# Fitting a nanobody to a DUF2808 domain

An exposed strand flanked by loops poses a mixed chemical problem. A binder must cover nonpolar side chains while providing partners for the polar groups that it takes away from water. Here the site lay on a DUF2808 domain-containing protein from Cyanobacteriota, and the binder was a 116-residue nanobody (VHH).

Target sequence: MSRVSLLPMRRTLGWSIAACLLVTTVFAPSAAADTRKTFCHLNVKTPVLKKTQNSAKCQFSQFQGNAYVVMYPASRSPLEFQFPVAQQGLTYQRANYEEGVKFTTPFLTLKVFWADPGTDRKF

Starting nanobody: QLQLVESGGGLVQAGGSLRLSCTASGSTYHMGWFRQGPGKEREFVAHISRSGDSTYYVDSVKGRFTISRDNAKNTLYLQMNSLKSEDTAVYYCAANIRDVVTFDHWGKGTRVTVSS

Computed backbone of the complex, before any changes:
Amino acid sequence: MSRVSLLPMRRTLGWSIAACLLVTTVFAPSAAADTRKTFCHLNVKTPVLKKTQNSAKCQFSQFQGNAYVVMYPASRSPLEFQFPVAQQGLTYQRANYEEGVKFTTPFLTLKVFWADPGTDRKF
Amino acid sequence: QLQLVESGGGLVQAGGSLRLSCTASGSTYHMGWFRQGPGKEREFVAHISRSGDSTYYVDSVKGRFTISRDNAKNTLYLQMNSLKSEDTAVYYCAANIRDVVTFDHWGKGTRVTVSS
């Protein structure tokens, strides 16, 4: 006569311990910033940004799906771009390519190249 | 965290006028208006520089809409004249708190309905 089968059912409340995997998985964020030296081409439709350099070195950073770009035009202060993952498909579109990434808003297009494209347009 | 609160939406007859306001809880850099009509994607309406000296409009509203701001009141405005049924949408205020090109703060919107 086995009382063991009922106790194993309660012992599989190691299940509650295994279900405490919820604690480790609920907020197991892999919070890592990833920053690259890149090359940016900026095309703007708004005169608010009219005096912006169209091409410059930039930095691309990504953190938990949020993308950040800092463009360093030669003759002005840096330009910052924020592309929060929560806004993707709402206020901007993102397209990934082997050669880089393109961000499109209603008033600008920002292309980020992993290597210097020179005069050769890859996308 | 910056809060943006739109107001001034409502029901208006075609050819009428309406003024939207957006009050920010603090200082802002660039600001803008967006809208989303029924069954449509969110679209840009107007953009204004920090100082208010430079503005930009989508072609469909040029000459009818005027964007402005009062930095002493932390308030953005959209004066909408000669309203059309296609202007029916939820209107969203957008801003940033640094010299950032893209907007990262959004209001909840105010509904504008233009009836014939």

Residues are numbered sequentially along each chain, without an antibody numbering scheme. Every structure and every change in binding described here was computed rather than measured. Each variant was made from, and compared with, the working design, meaning the best nanobody up to that point.

## 1. S54R + V100P + H105Y

The binder with S54R + V100P + H105Y was predicted to bind less avidly than the starting design. The edits added a positive charge, a backbone constraint and a larger ring. Neither nanobody could be placed reliably on the target, so contacts could not explain the difference.

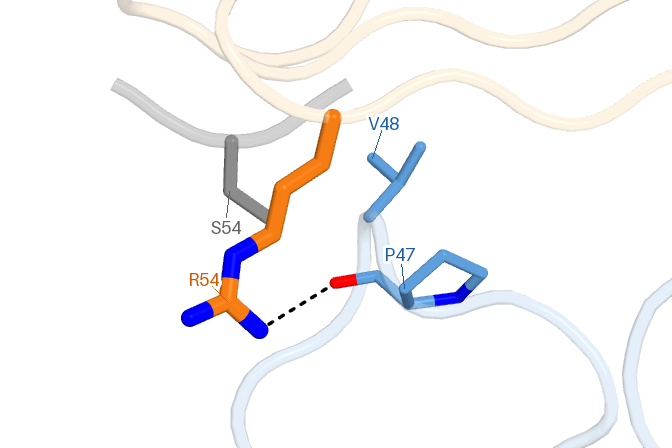
The S54R edit is shown with target Pro47 and Val48, with the old side chain gray, the new one orange and the target's residues blue. Only one of the repeated predictions is pictured each time, with dashes for its possible hydrogen bonds; only those that persist from model to model count as bonds in the text.

## 2. S54F + R98Y

With S54F + R98Y, binding was expected to be poorer. Aromatic rings replaced a small hydroxyl side chain and a positive one. Such rings can bury much surface when a matching patch is available, but the binding geometry remained uncertain and offered no explanation.

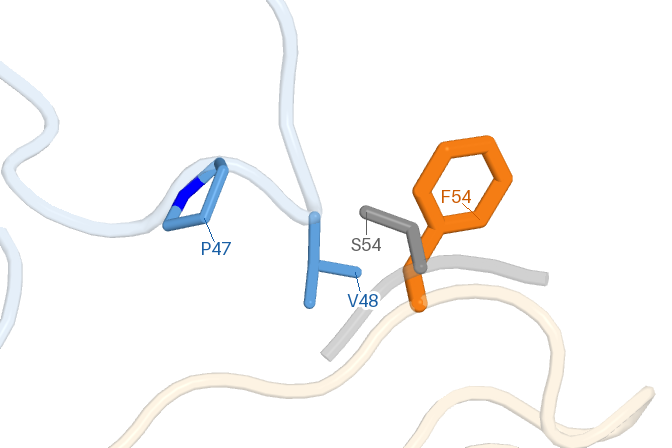
The S54F edit is shown with target Pro47 and Val48.

## 3. H30F + H47S

The H30F + H47S variant's affinity was estimated to be lower than that of the working design. One binder histidine became a nonpolar ring and the other a much smaller serine. Again there was no dependable interface to interpret, and the starting design was retained.

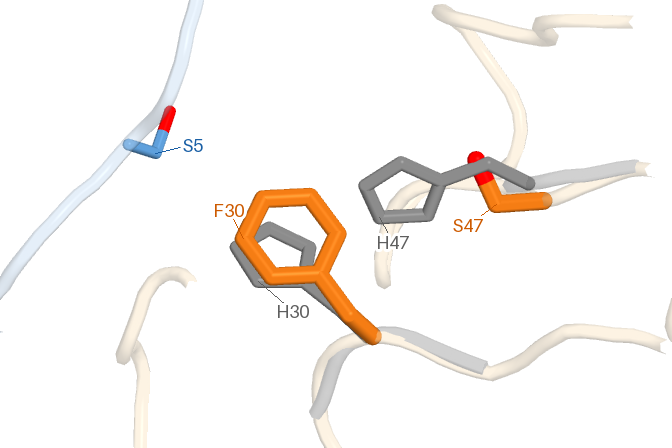
H47S and H30F are shown with target Ser5, the old binder laid onto the new pose.

## 4. V101F

Variant V101F was predicted to be affinity-enhancing and became the working design. A well-defined complex now appeared. Binder Phe101 lay against target Leu49, Leu79, Phe81 and Leu108, and its backbone hydrogen-bonded to the backbone of target Glu80.

Because this edit came alone, it could be credited with the gain. The larger ring probably covered the hydrophobic patch more fully than valine had, which helped to settle the binder in this sequence background.

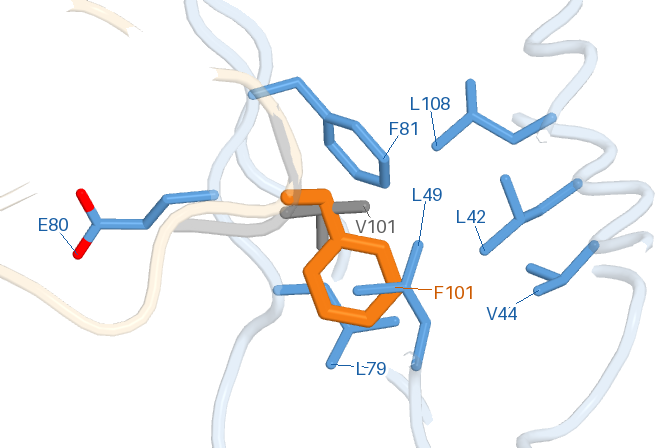
V101F is shown with target residues including Leu49, Leu79, Glu80, Phe81 and Leu108.

## 5. Y56E + F101L

The binder with Y56E + F101L was expected to bind far less avidly than the working design. Binder Tyr56 had rested on target Thr46, Pro47 and Phe107, while Phe101 covered the hydrophobic patch. With both rings gone, the complex was no longer well defined. A carboxylate may have suited the largely nonpolar loop surface poorly, but its effect could not be separated from leucine's.

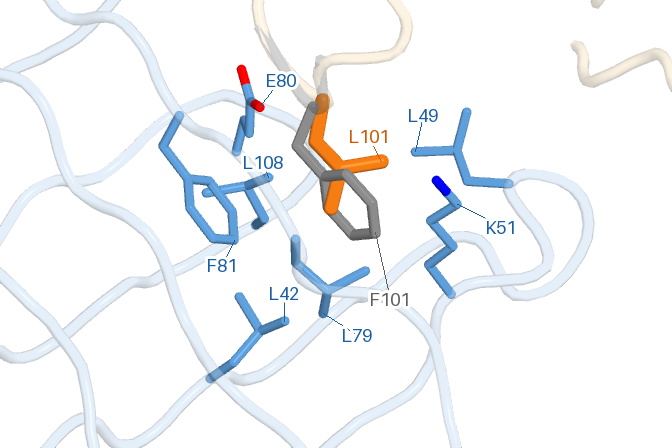
F101L is shown with target residues including Leu49, Leu79, Phe81 and Leu108.

## 6. S49L + Y56Q + V100H

With S49L + Y56Q + V100H, predicted binding was much poorer. Binder Ser49 had only grazed target Val48, Tyr56 had lain across the target loops, and Val100 had leaned on target Glu80. The variant had no reliable placement. Losing the tyrosine ring was one plausible cause, and added bulk at the other positions was another.

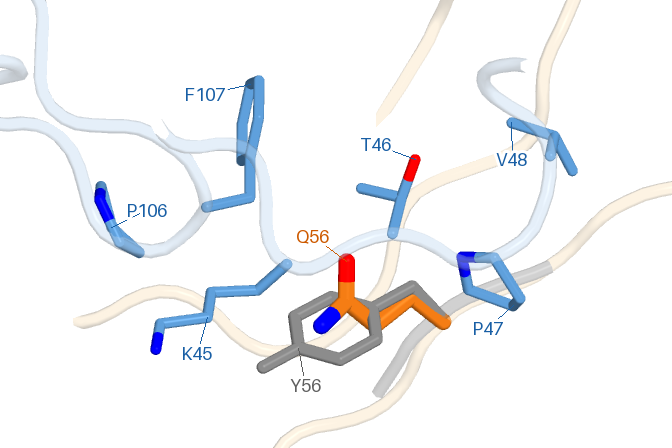
Y56Q is shown with target residues including Thr46, Pro47 and Phe107.

## 7. H47L + I48K

The H47L + I48K variant's affinity was estimated to be far lower. Binder His47 had hydrogen-bonded to target Thr46 and fitted against Thr46, Val48 and Phe107, whereas binder Ile48 scarcely reached the target. No dependable complex remained. Leucine could not supply that hydrogen bond, and lysine at a normally buried framework position may have disturbed the nanobody itself.

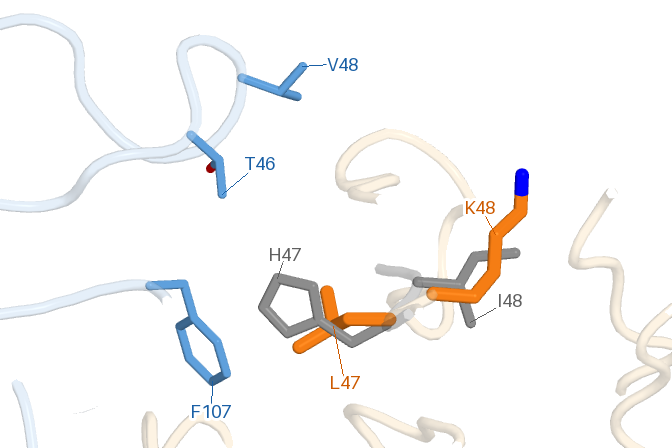
H47L and I48K are shown with target Thr46, Val48 and Phe107.

## 8. Y56W + R98N

Variant Y56W + R98N was computed to be strongly affinity-lowering. Binder Arg98 had formed a salt bridge with target Glu80, which neutral asparagine could not reproduce. Tryptophan kept position 56 aromatic, but its fused rings may have fitted poorly where tyrosine had met the target loops. The variant's orientation was too uncertain to distinguish these explanations.

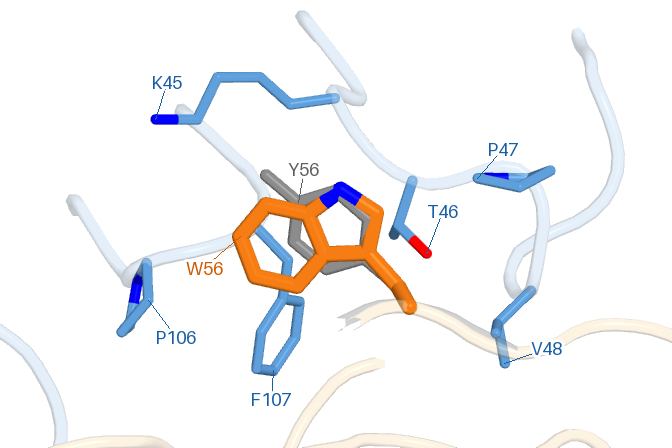
Y56W is shown with target residues including Thr46, Pro47 and Phe107, the variant laid onto the earlier design's pose.

## 9. Y56L + R98H + F101D

The binder with Y56L + R98H + F101D was predicted to bind much less avidly. It gave up the loop-covering tyrosine, the salt-bridging arginine and the phenylalanine together, and could not be positioned with confidence. Aspartate seemed especially ill suited, since the earlier geometry would have buried its charge among the target's leucines and Phe81.

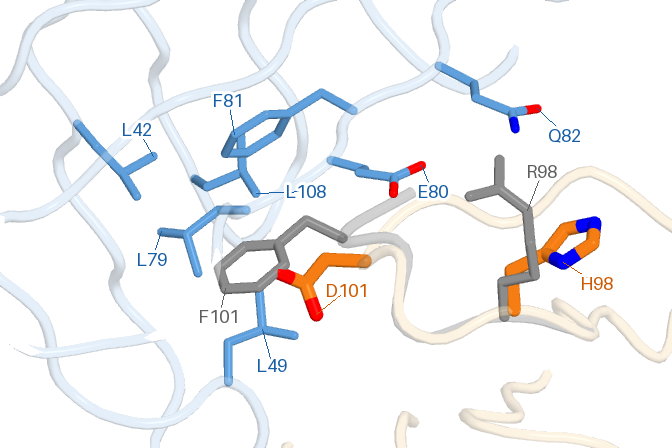
F101D and R98H are shown with target residues including Leu49, Leu79, Glu80 and Phe81, the variant laid onto the earlier design's pose.

## 10. S54R + F101V + T102E

With S54R + F101V + T102E, binding was expected to be far poorer. Binder Ser54 had touched target Val48, and binder Thr102 had rested on target Phe83 while hydrogen-bonding to the backbone of Gln82. The variant put charges at both positions and undid the earlier gain at 101. Any of these edits could have cost it a defined interface.

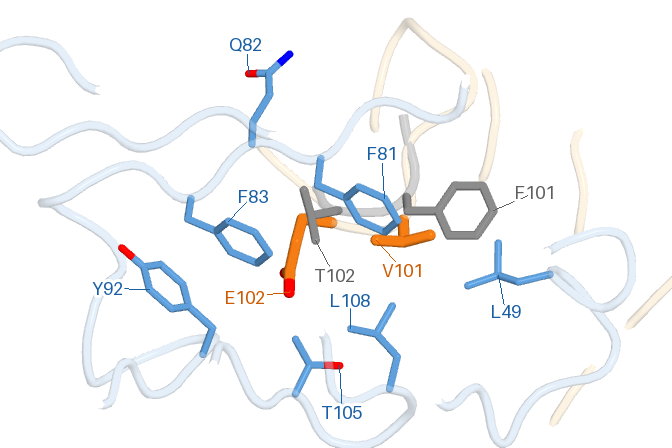
F101V and T102E are shown with target residues including Leu49, Phe81, Gln82 and Phe83.

## 11. H47V + V100P

The H47V + V100P variant's estimated affinity was far below that of the working design, and its placement was unresolved. Valine could not replace the hydrogen bond from binder His47 to target Thr46. Proline, replacing the valine that had touched target Glu80, may also have distorted the backbone pairing of neighboring binder residue 101.

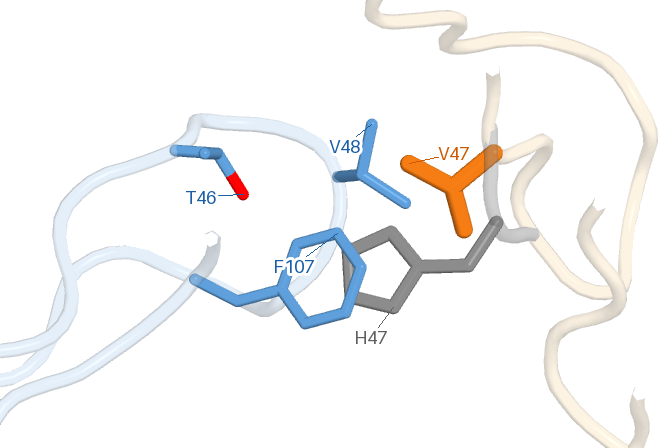
H47V is shown with target Thr46, Val48 and Phe107.

## 12. Y56T

Variant Y56T was predicted to be strongly affinity-lowering. This edit isolated binder position 56, and it was enough to leave the complex undefined. Threonine kept a hydroxyl group, but its short, branched side chain probably could not span target Thr46, Pro47 and Phe107 as the flat tyrosine ring had.

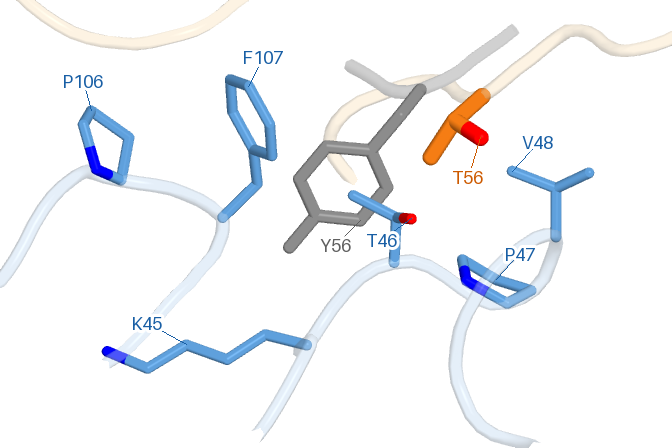
Y56T is shown with target residues including Thr46, Pro47 and Phe107.

## 13. T28A + H47V + S54R

The binder with T28A + H47V + S54R was expected to bind far less avidly. Binder Thr28 had made no lasting contact, whereas His47 and Ser54 had both met the target loop carrying Val48. No reliable complex emerged, and the edits at 47 and 54 were the likelier causes, although neither was isolated.

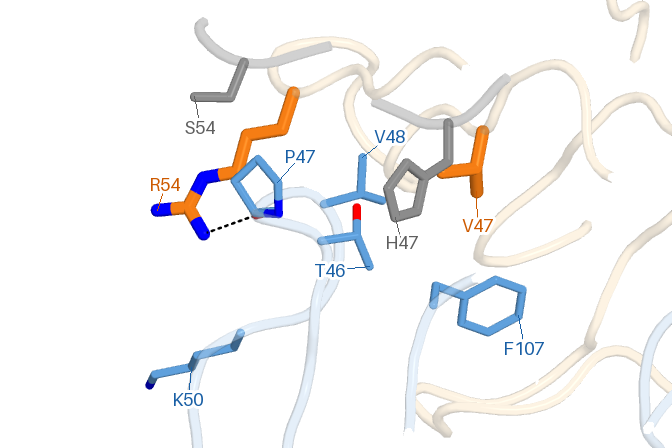
H47V and S54R are shown with target residues including Thr46, Pro47, Val48 and Phe107.

## 14. T102W

With T102W, modelled binding was much poorer. Binder Thr102 had combined a hydrogen bond to the backbone of target Gln82 with contact against Phe83, and tryptophan left no settled interface. A nearby target phenylalanine was thus no guarantee that a ring would fit. So close to the strand, a small hydroxyl-bearing side chain was probably the better match.

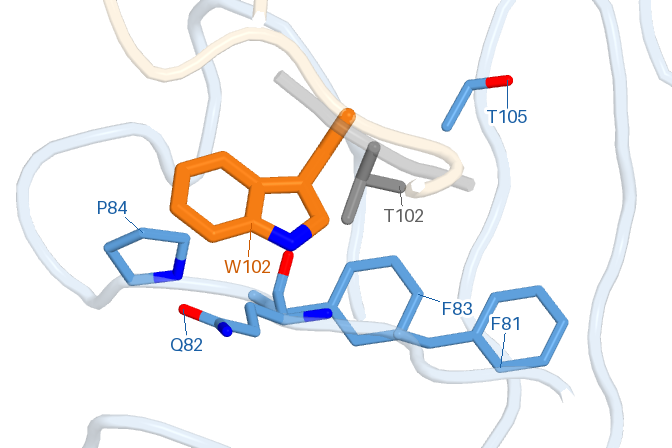
T102W is shown with target residues including Phe81, Gln82 and Phe83.

## 15. D99N + D104N

The D99N + D104N variant's affinity was estimated to be higher, and both edits were carried forward. Binder Asp104 had hardly reached target Gln82, but Asn104 lay against it and formed a hydrogen bond. Binder residue 99 exchanged a glancing contact with target Glu80 for one with Arg76.

Asparagine resembles aspartate in size but is neutral and can donate hydrogen bonds. The gain may have come from the new bond, from less negative charge near target Glu80, or from both.

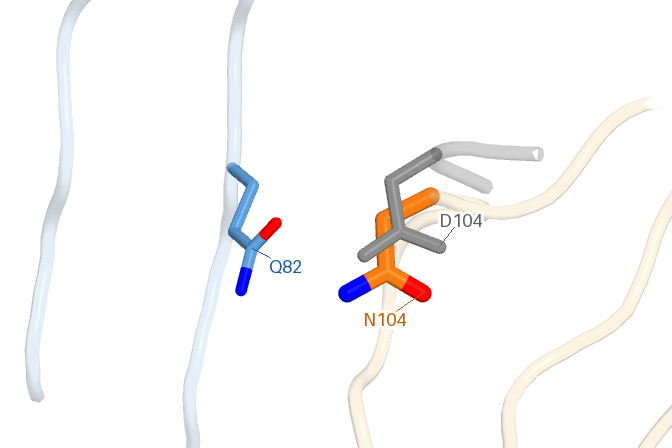
D104N is shown with target Gln82.

## 16. H47S + Y56L + N99Y

Variant H47S + Y56L + N99Y was computed to lower affinity sharply. Binder Asn99 had only brushed target Arg76, but His47 and Tyr56 had both engaged target Thr46 and Phe107. Removing those rings together plausibly explained why the binder no longer had a clear orientation.

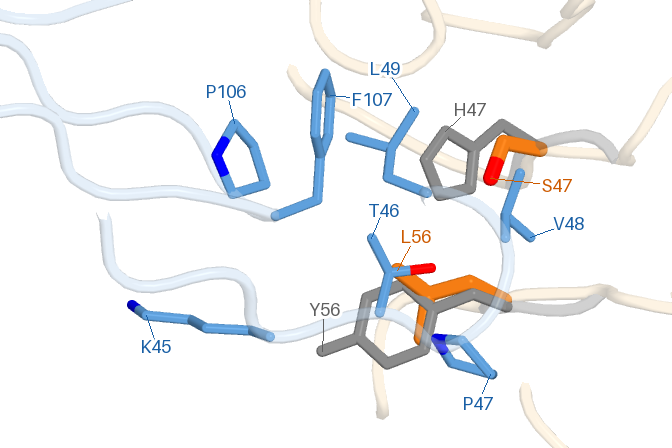
Y56L and H47S are shown with target residues including Thr46, Pro47, Val48 and Phe107, the variant laid onto the earlier design's pose.

## 17. H47M + T55V

The binder with H47M + T55V was predicted to bind more avidly and became the working design. Binder Met47 lost the hydrogen bond to target Thr46, but kept contact with Thr46, Val48 and Phe107 and also reached Leu49. Binder Val55, like threonine before it, only skimmed target Pro47 and Val48, while binder Tyr56 gained contact with target Lys45.

The hydrogen bond at 47 was therefore dispensable here. Long, flexible methionine may have compensated in a way that serine, valine and leucine could not, although all were tested alongside other edits.

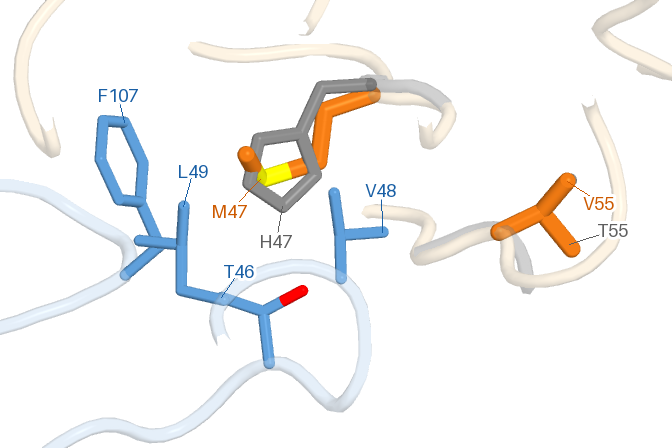
H47M and T55V are shown with target Thr46, Val48, Leu49 and Phe107.

## 18. M47H + Y56H + F101V

With M47H + Y56H + F101V, binding was expected to be better, and all three edits were kept. Binder His47 and His56 touched less of the target loop than methionine and tyrosine had, but both hydrogen-bonded to target Thr46. Binder Val101 lost phenylalanine's contacts with target Leu42 and Leu108, yet retained Leu49, Leu79, Phe81 and the backbone bond to Glu80.

Elsewhere, binder His30 and Ser54 gained hydrogen bonds to the target backbone at Val48 and Pro47, respectively, and binder Phe34 met target Phe107. In exchange, binder His30 lost contact with target Leu49, Arg98 lost its salt bridge, and Asn104 lost its bond to the side chain of target Gln82. Better polar pairing along the loop may have outweighed these losses, but no single edit could be credited.

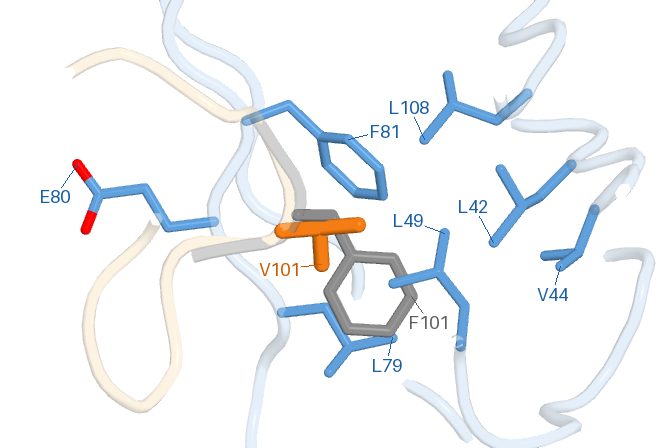
F101V is shown with target residues including Leu42, Leu49, Leu79, Phe81 and Leu108.

## 19. H30L + H56L

The H30L + H56L variant's affinity was estimated to be far lower, so the working design stood. Binder Leu30 still touched target Val48 but lost the hydrogen bond to its backbone. Binder Leu56 lost the bond to target Thr46 and only grazed Thr46, Pro106 and Phe107.

Binder Phe34 and Phe44 also parted from target Phe107, and binder Ser54 lost its bond to target Pro47. The histidines may together have held the loop in a position that supported the neighboring contacts.

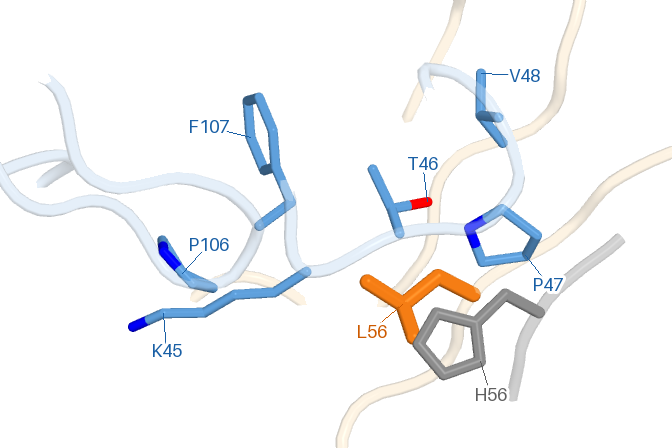
H56L is shown with target residues including Thr46, Pro106 and Phe107.

## The resulting design

The best design overall was variant 18, with predicted binding far better than that of the start. It differed by T55V + Y56H + D99N + D104N, since positions 47 and 101 had returned to their original residues.

Final nanobody: QLQLVESGGGLVQAGGSLRLSCTASGSTYHMGWFRQGPGKEREFVAHISRSGDSVHYVDSVKGRFTISRDNAKNTLYLQMNSLKSEDTAVYYCAANIRNVVTFNHWGKGTRVTVSS

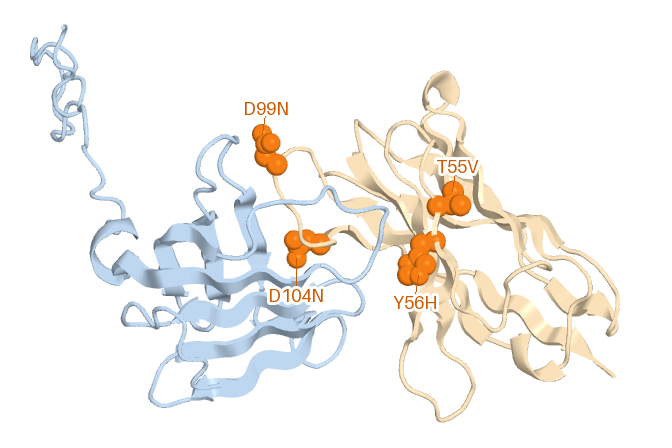
The whole final complex is shown with the target pale blue, the binder pale orange and the side chains that differ from the start as orange spheres.

## What this target wants from a binder

Along the target strand, the predictions favored backbone pairing between binder residues 99 and 101 and target Glu80, with a hydrophobic side chain at 101 over target Leu49, Leu79 and Phe81. Phenylalanine did better than valine in the starting background, but valine sufficed in the final one. They also favored a small threonine at 102 and neutral amides at 99 and 104, with binder Asn104 bonding to target Gln87 and the backbone of Gln82.

At the target loop from Thr46 to Val48, the preferred arrangement was hydrogen bonding through binder His30, His47, Ser54 and His56. Position 56 appeared to need a single ring with a polar group, either histidine or tyrosine, and position 47 also accepted methionine. Binder Phe34, Phe44 and Phe103 supplied aromatic contact around target Phe107.

The clearest things to avoid were threonine at 56 and tryptophan at 102, each tested alone. Combined edits also argued against charges at 48, 54, 101 and 102, proline at 100, and leucine in place of the loop-facing histidines. Overall, the predictions favored covering the nonpolar patches while giving the adjacent backbone its hydrogen-bond partners.